The starting design is an antibody Fv set against a helix-turn-helix domain-containing protein from Staphylococcus.

Target sequence: MIERHKKLIKLFLSNPYTYLSANEIAEYLNVSNRTVRNDIKILNDKFENTIIKSAKSKGYVLNNQ

Starting design: VH: QVQLQQSGPDVVRPGVSVKISCKGSGYTFTDSYMHWVKQSHAKSLEWIGVIYPRDDDIKYNQKFKGKAAITVDKSSSTAYLELARLTSEDSAIYYCASGSVPSSMGYWGQGTSVTVSS VL: DIVLTQSPATLSVTPGDSVSLSCRASQTVGILFHWYQQKSHESPRLLIKYVFKLESGIPSRFSGSGSGTDFTLSINSVETEDFGMYFCQQRYGDQITFGAGTKLELK

This is the structural model for those sequences.
């Protein structure tokens, strides 16, 4: 697993109830919004589950189900 | 360049309302969050609320529910803060502030002084 | 509501001193934690985002650190232009709060 993906997982685990926008994640990681969306897709695919869910204008949050 | 131009100072009597304007330029108004922040004479900052103009999604500080109303006019790229039933405790400088994300405020207006005088 | 407690309330220094300003949260907050500077008769200015990330145009003598409940703004070798108020700010859920500020002033 690449370091950026580890950092992304740690970010969501430390913010389990807070929605993070793609822009916020991108600024924190120093990457593009597209990279953030792709990284989340890769992580969800890797775990064969939606571990990070999206909510339209709210952004992304850890899926606690 | 991003600019937030606020309406001029207001001196008002207790019990009336005031409406402050904030015109944004130099950016796409509907792609940014617009916040309102109160600064009292003690220099403390209090967040009043935020609007996302694209979909009119508004969140208020619970303390200001019933006191403050935030609106936008997308066609003029202008945000508004209305303060109701003013008291001396509402005397402050009010700022609009914008950001590309909901958690931080990268650009600030010059502030609007509101003085509630009996 | 998450309360941010800044200390000290006032910090008197001589230019060239290095200082640290403290902000403590009443509960754990994530990385949505930012610092603002406000000079006399000016609007606030975003200084540091996401605990440690300097906003564009901010001198490298400023740095941020911390996690959980304890956060620090550090200024290495204070310059006369740095005097003013410093506020911490966080977002948790849909609510934003500010600290009461630390005044940095000439000794």
């Amino acid at each position: 697993m690449i370091e950026r993906h580890k950092k992304l997982i740690k970010l969501f685990l430390s913010n389990p109830y807070t929605y993070l926008s793609a822009n916020e994640i991108a600024e924190y990681l120093n990457v593009s919004n597209r990279t953030v969306r792709n990284d989340i897709k890769i992580l969800n695919d890797k775990f064969e589950n939606t571990i990070i869910k999206s909510a339209k204008s709210k952004g992304y949050v850890l899926n606690n189900q | 360049q991003v600019q937030l131009q606020q309406s001029g100072p207001d001196v008002v009597r207790p019990g009336v309302s005031v409406k402050i304007s904030c015109k944004g330029s130099g950016y796409t108004f509907t792609d940014s969050y617009m916040h309102w922040v109160k600064q009292s004479h003690a220099k403390s900052l209090e967040w009043i609320g935020v609007i996302y103009p694209r979909d009119d999604d508004i969140k208020y500080n619970q303390k200001f529910k019933g006191k403050a109303a935030i609106t936008v006019d997308k066609s003029s790229s202008t945000a508004y803060l209305e303060l109701a039933r003013l008291t001396s405790e509402d005397s402050a400088i009010y700022y609009c502030a914008s950001g590309s994300v909901p958690s931080s405020m990268g650009y600030w207006g010059q502030g609007t002084s509101v003085t509630v005088s009996s | 509501d998450i309360v941010l407690t800044q200390s000290p309330a006032t910090l008197s220094v001589t230019p060239g001193d290095s200082v640290s300003l403290s902000c403590r949260a009443s509960q754990t907050v994530g990385i949505l934690f930012h610092w603002y500077q406000q000079k006399s008769h000016e609007s606030p200015r975003l200084l540091i985002k996401y605990v440690f990330k300097l906003e564009s145009g901010i001198p490298s003598r400023f740095s941020g650190s911390g996690s959980g409940t304890d956060f620090t703004l550090s200024i290495n070798s204070v310059e006369t232009e740095d005097f003013g108020m410093y506020f911490c700010q966080q977002r948790y859920g849909d609510q934003i709060t500010f600290g009461a500020g630390t005044k940095l002033e000439l000794k």

Heavy-chain residues carry the prefix H:, light-chain residues carry L:, and unprefixed residues belong to the target. Numbering is sequential along each chain. Every structure and binding effect described here is computed, and none is measured.

The Fv sits on the target helix bearing N23, E24, E27 and Y28. In CDR-H3, the backbone of H:S100 hydrogen-bonds to N23, H:V101 and H:P102 lie against the helix, and H:S103 hydrogen-bonds to E24. The light chain makes salt bridges from L:R91 to E24 and from L:K49 to E27, while L:I31, L:Y50 and L:F52 gather around Y28.

Each step makes substitutions in the template, the best design so far, and is judged against it.

## Step 1: CDR-L1 and two lysines

L:L32V + L:K49N + L:K53N lowers predicted affinity. In the template, L:L32 rests against L20 and E24, the framework residue L:K49 pairs with E27, and L:K53 hydrogen-bonds to N30 and the E27 backbone. The variant cannot be placed reliably, so its contacts are unknown. All three side chains become shorter and two positive charges vanish beside an acidic helix, any of which could matter.

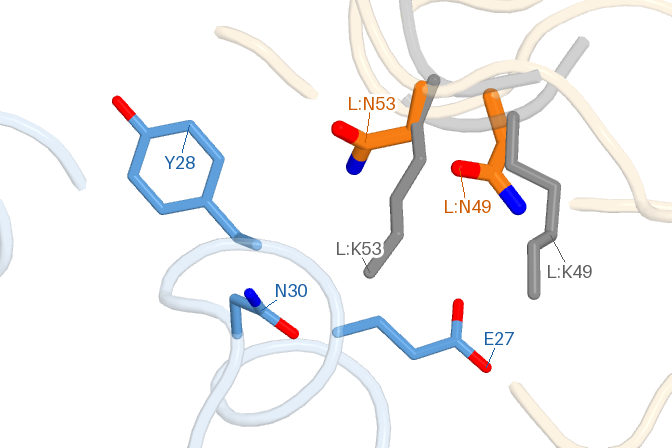
L:K53N and L:K49N near E27, Y28 and N30, with old side chains gray, new ones orange and target residues blue. The close-ups each come from a single predicted structure, whose polar contacts are dashed; only those that persist from model to model count as bonds in the text.

## Step 2: Around E24

With H:V101A + H:P102Y + L:R91A, predicted affinity is much lower. All three original residues touch E24, and H:V101 also meets N23. No dependable pose emerges. The alanines give up nonpolar surface and a charge pair, while tyrosine puts a large ring in place of a compact proline, but these effects cannot be separated.

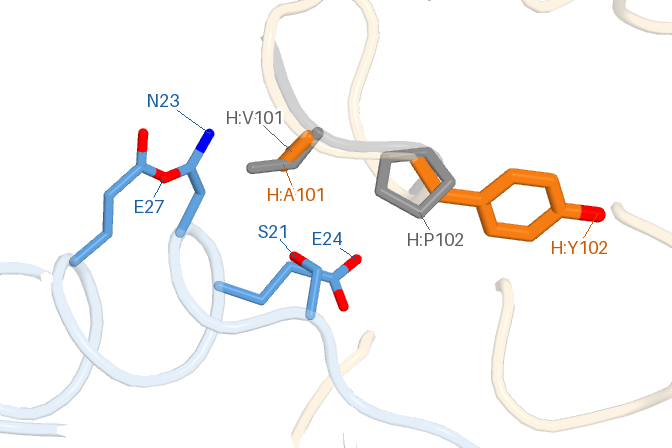
H:V101A and H:P102Y near S21, N23, E24 and E27, with the variant laid onto the template's pose.

## Step 3: CDR-H3 and CDR-L1

H:P102S + L:G30L + L:I31M also gives far lower predicted affinity. In the template, H:P102 meets E24, L:G30 grazes N15, and L:I31 lies against L11 and Y28. The variant's placement is uncertain. Serine may loosen CDR-H3, and the larger or more flexible CDR-L1 side chains may fit poorly.

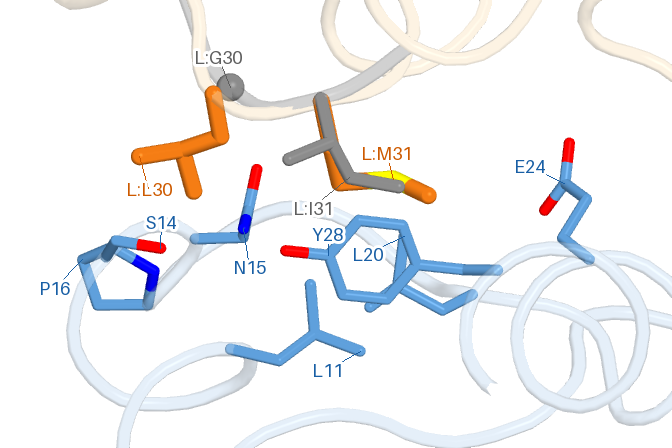
L:I31M and L:G30L near L11, N15 and Y28, with the variant laid onto the template's pose.

## Step 4: Light-chain position 30

Predicted affinity is lower with L:G30Q alone. The glycine only brushes N15, and the glutamine variant has no well-defined pose, so the contacts explain little. There may be no room for a side chain, or the loop may need glycine's backbone freedom. Either reading also fits the leucine in step 3.

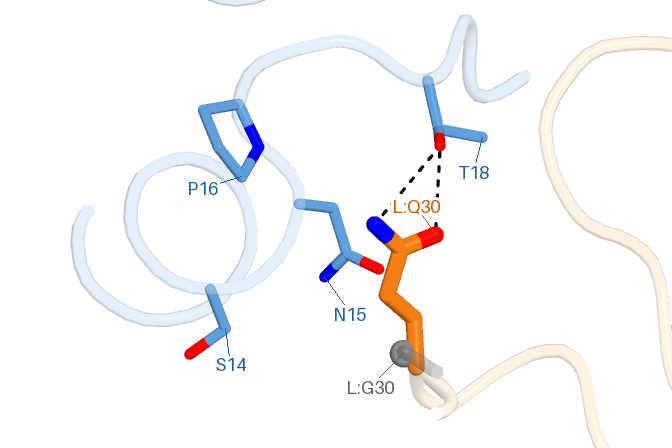
L:G30Q near S14, N15, P16 and T18.

## Step 5: CDR-H2 and CDR-L2

H:D55Y + L:Y50R + L:F52M makes predicted affinity much lower. H:D55 has only a glancing contact with S57. L:Y50, however, spans E24, E27 and Y28 and hydrogen-bonds to E27, while L:F52 leans on Y28. The model finds no reliable arrangement for the variant. Replacing two flat rings with flexible side chains plausibly costs more than arginine's charge can recover.

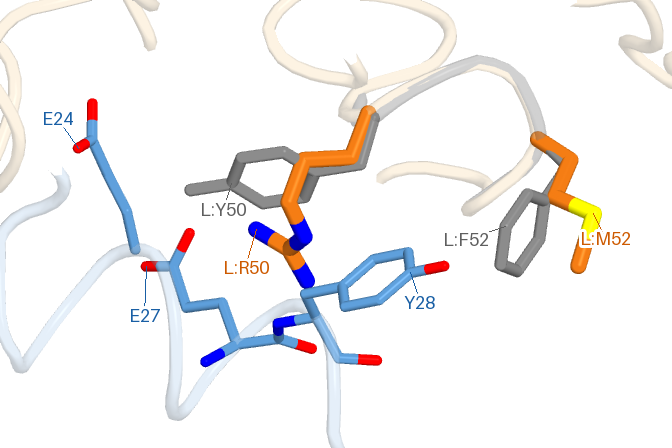
L:Y50R and L:F52M near E24, E27 and Y28, with the variant laid onto the template's pose.

## Step 6: CDR-H2 and CDR-L3

For H:P53V + L:G93K + L:D94E, predicted affinity is far higher, and all three substitutions enter the template. The glycine at L:93 scarcely reaches T18, whereas the lysine lies against Y17 and makes a backbone hydrogen bond to T18. Lysine's long hydrocarbon stem is a good partner for an aromatic ring. The other two positions make no lasting target contact before or after. The new contacts suggest a role for L:K93, although indirect effects from its companions remain possible.

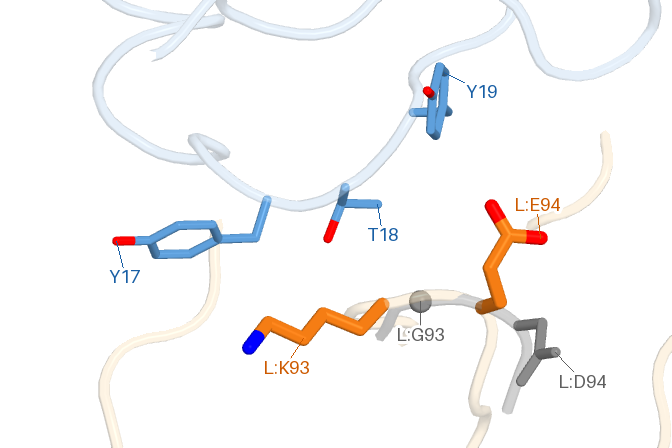
L:G93K and L:D94E near Y17, T18 and Y19.

## Step 7: CDR-H1, CDR-L1 and CDR-L3

H:Y33N + L:I31L + L:R91I leaves predicted affinity much lower. In the current template, H:Y33 skims S57, L:I31 contacts L11 and Y28, and L:R91 hydrogen-bonds to the Y19 backbone. The variant has no trustworthy pose. Leucine keeps isoleucine's size but branches differently, which could disturb a close fit. Losing the tyrosine ring or the arginine could also contribute.

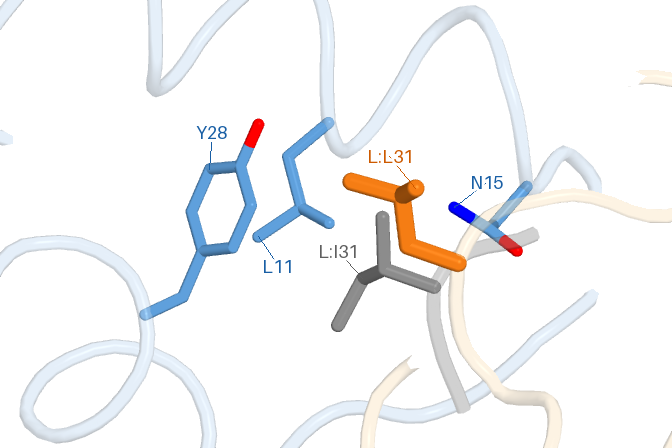
L:I31L near L11, N15 and Y28.

## Step 8: Heavy-chain position 101

The single substitution H:V101D gives far lower predicted affinity. Valine presses against N23 and E24, and with aspartate the complex is no longer modelled with confidence. The likely problem is the loss of a branched nonpolar contact, compounded by a negative charge next to E24 and E27. Alanine in step 2 also gives up that branching.

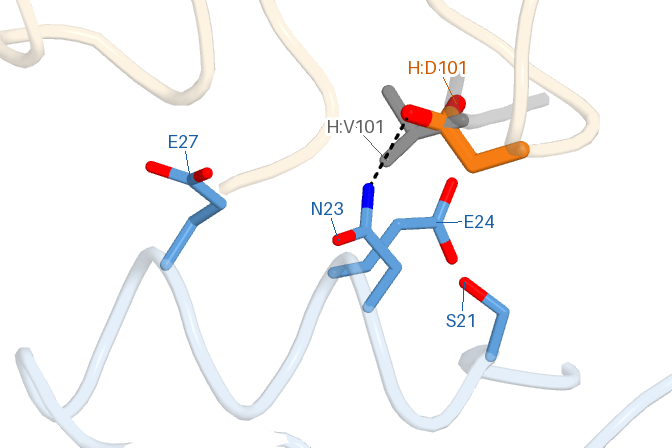
H:V101D near S21, N23, E24 and E27.

## Step 9: Two arginines and a glycine

Predicted affinity is higher with H:R54K + H:G106A + L:R91K, and this variant becomes the template. Neither heavy-chain position makes a steady target contact before or after. At L:91, lysine gives up arginine's hydrogen bond to the Y19 backbone and makes no lasting contact of its own.

Elsewhere, L:L32 gains contact with T18, L:K53 trades its bond to the E27 backbone for packing against that residue, and L:K93 loses its contacts with Y17 and T18. These shifts do not explain the gain. Alanine may steady CDR-H3, but no variant tests it alone.

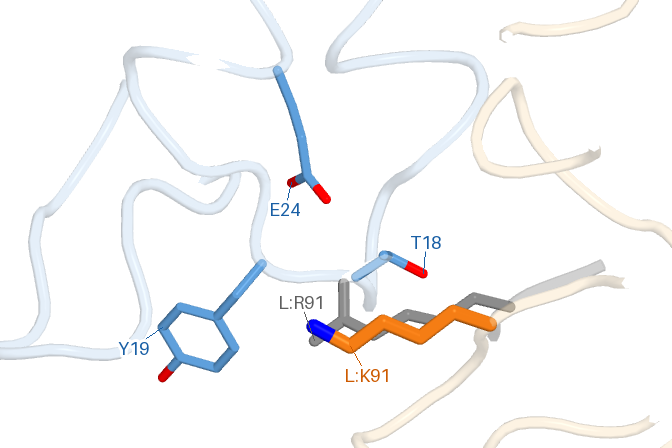
L:R91K near T18, Y19 and E24.

## Step 10: CDR-H1 and CDR-H3

H:Y33W + H:S100D + H:P102G sends predicted affinity much lower. In the template, H:Y33 is just within reach of S57, H:S100 bonds to N23 through its backbone, and H:P102 rests on S21 and E24. The variant's pose is unresolved. Aspartate could in principle keep a backbone bond, but it adds negative charge near the acidic helix. Glycine removes proline's contact surface and rigidity, and tryptophan demands more room.

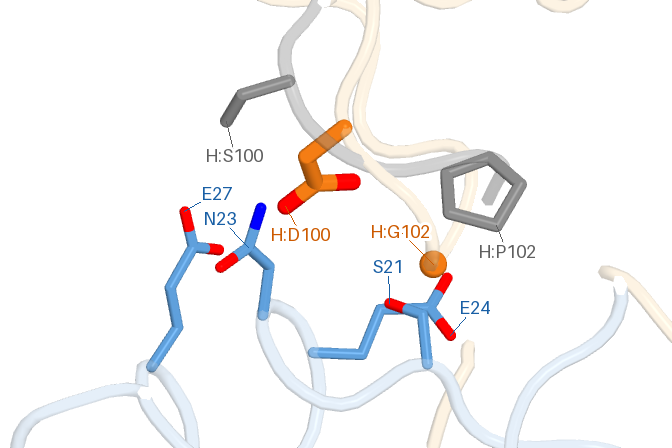
H:P102G and H:S100D near S21, N23, E24 and E27, with the variant laid onto the template's pose.

## Step 11: A threonine and two prolines

After H:S103T + L:I31P + L:Y50P, predicted affinity is far lower. H:S103 normally bonds to E24 through both backbone and side chain. L:I31 adds a backbone bond with N15 to its L11 and Y28 contacts, and L:Y50 covers E24, E27 and Y28. No convincing pose is found. Proline lacks a backbone NH and could distort both light-chain loops, while threonine's extra methyl may crowd E24.

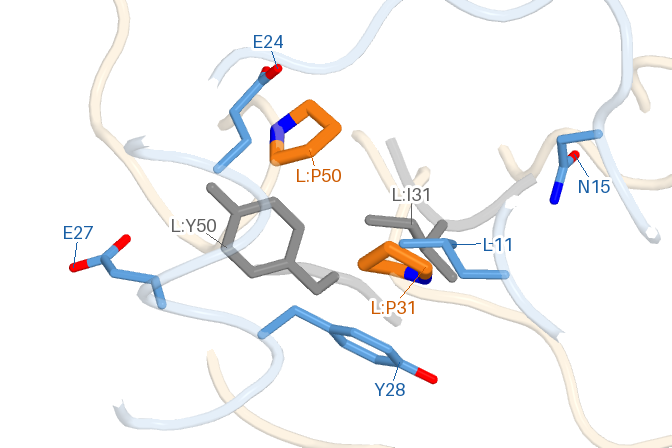
L:I31P and L:Y50P near L11, N15, E24, E27 and Y28.

## Step 12: Two tyrosines and an aspartate

H:Y33R + H:D57H + L:Y50S results in much lower predicted affinity. H:Y33 lightly touches S57 and H:D57 hydrogen-bonds to it, but the variant is placed too uncertainly to show what replaces these contacts. Serine at L:50 keeps a hydroxyl yet is probably too short to reach E27 or cover Y28. The heavy-chain substitutions may share in the loss.

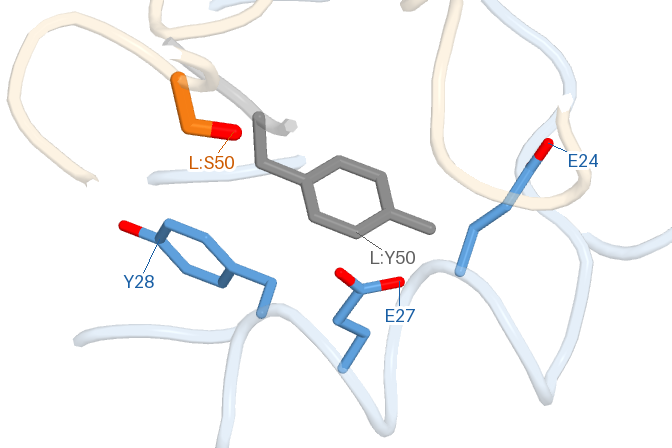
L:Y50S near E24, E27 and Y28.

## Step 13: Heavy-chain position 57

H:D57Y on its own gives higher predicted affinity and is carried forward. Aspartate hydrogen-bonds to S57, whereas tyrosine lies across both S57 and K58. The nearby H:D55 now contacts S57 and hydrogen-bonds to it, so the serine keeps a polar partner. L:K93 regains Y17, while L:L32 loses T18 and L:K53 loses its packing with E27.

The ring probably helps by covering more surface, including the hydrocarbon part of K58. The histidine in step 12 came with other substitutions, so it says little about this position.

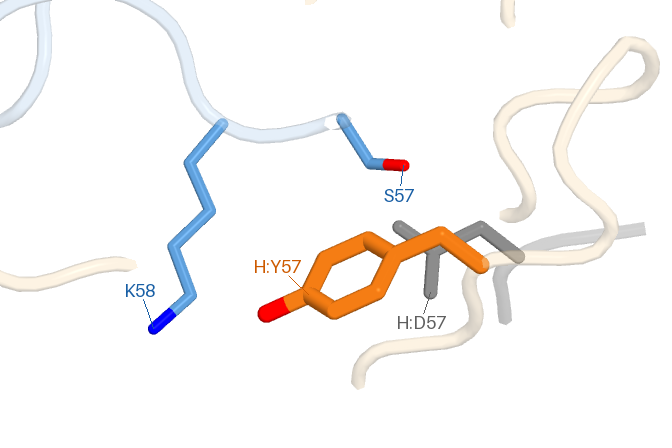
H:D57Y near S57 and K58.

## Step 14: Light-chain position 95

With L:Q95S, predicted affinity is essentially unchanged, and the template keeps its glutamine. Neither side chain has a persistent target contact. The neighboring L:E94 gains a salt bridge with K58, but with no evident benefit, perhaps because water competes well for exposed charges.

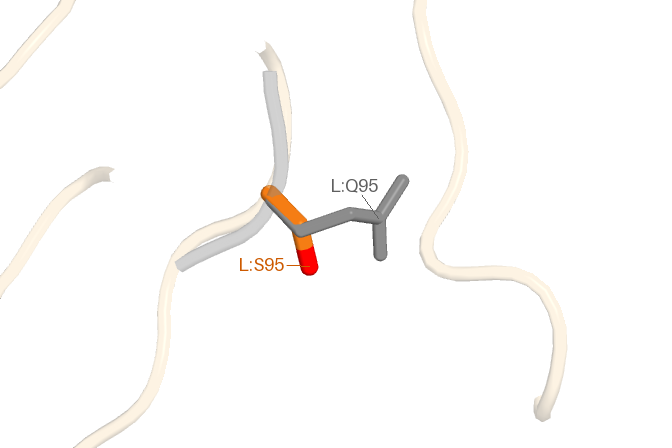
L:Q95S, with no target residue close enough to be drawn.

## Step 15: CDR-H3 and CDR-L2

Predicted affinity is far lower for H:V101N + H:S103R + L:Y50F. The original residues all contact E24, and the variant has no secure pose. Asparagine replaces the nonpolar valine beside N23, arginine is much bulkier than the hydrogen-bonding serine, and phenylalanine lacks the hydroxyl that tyrosine offers E27. The result agrees with a need for valine at H:101, but it cannot establish what that hydroxyl is worth.

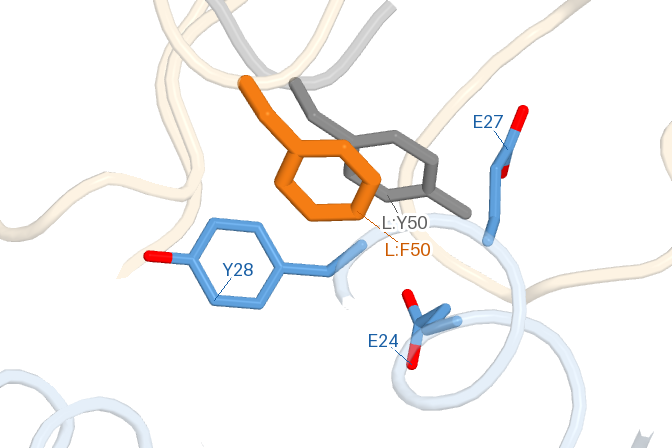
L:Y50F near E24, E27 and Y28.

## Step 16: Light-chain position 32

L:L32F alone makes predicted affinity much lower. Leucine fits against L20 and E24, while the phenylalanine variant cannot be positioned with confidence. Both are hydrophobic, so size and shape are the likely issue. The rigid ring may be too large, and the valine in step 1 may be too short, although it was not tested alone.

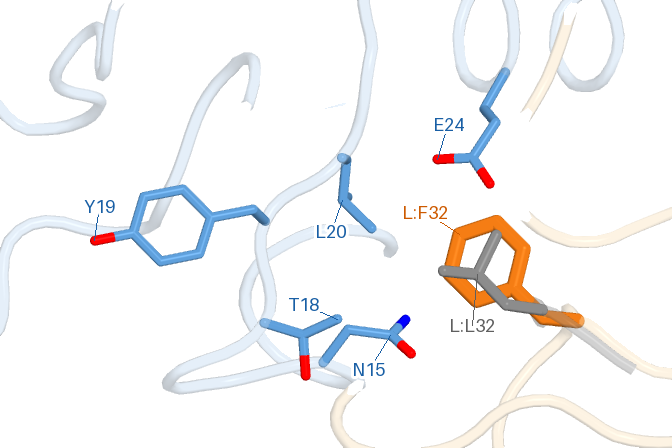
L:L32F near T18, Y19, L20 and E24.

## The final design

The best design overall is the template from step 13. It carries H:P53V + H:R54K + H:D57Y + H:G106A + L:R91K + L:G93K + L:D94E. Its predicted affinity is far higher than that of the starting design, and its interface is modelled with confidence.

Final design: VH: QVQLQQSGPDVVRPGVSVKISCKGSGYTFTDSYMHWVKQSHAKSLEWIGVIYVKDDYIKYNQKFKGKAAITVDKSSSTAYLELARLTSEDSAIYYCASGSVPSSMAYWGQGTSVTVSS VL: DIVLTQSPATLSVTPGDSVSLSCRASQTVGILFHWYQQKSHESPRLLIKYVFKLESGIPSRFSGSGSGTDFTLSINSVETEDFGMYFCQQKYKEQITFGAGTKLELK

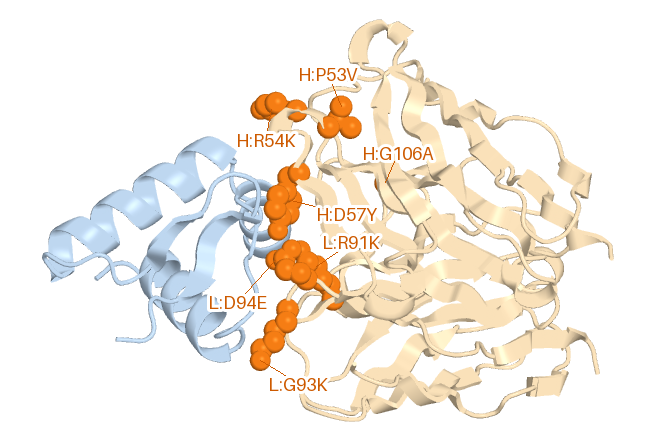
The final complex, with the target pale blue, the binder pale orange and side chains that differ from the start as orange spheres.

## What this target wants

The predictions favor preserving the fit around N23, E24, E27 and Y28. In CDR-H3, this means a small, branched nonpolar residue at H:101, with serines at H:100 and H:103 and proline at H:102. In the light chain, they favor glycine at L:30, isoleucine at L:31 and leucine at L:32. Aromatic rings at L:50 and L:52 cover Y28, and lysines at L:49 and L:53 supply polar contacts along the end of the helix. Only H:101, L:30 and L:32 among these are tested singly, so the other preferences are less certain.

At the edges, the predictions favor tyrosine at H:57 against S57 and K58, with H:D55 bonding to S57. Lysine at L:93 against Y17 is also supported, though only as part of a combination.

The changes they disfavor most clearly are a negative charge at H:101, an aromatic ring at L:32 and a long side chain at L:30. Combinations that replace H:P102, L:I31 or L:Y50 also consistently have lower predicted affinity.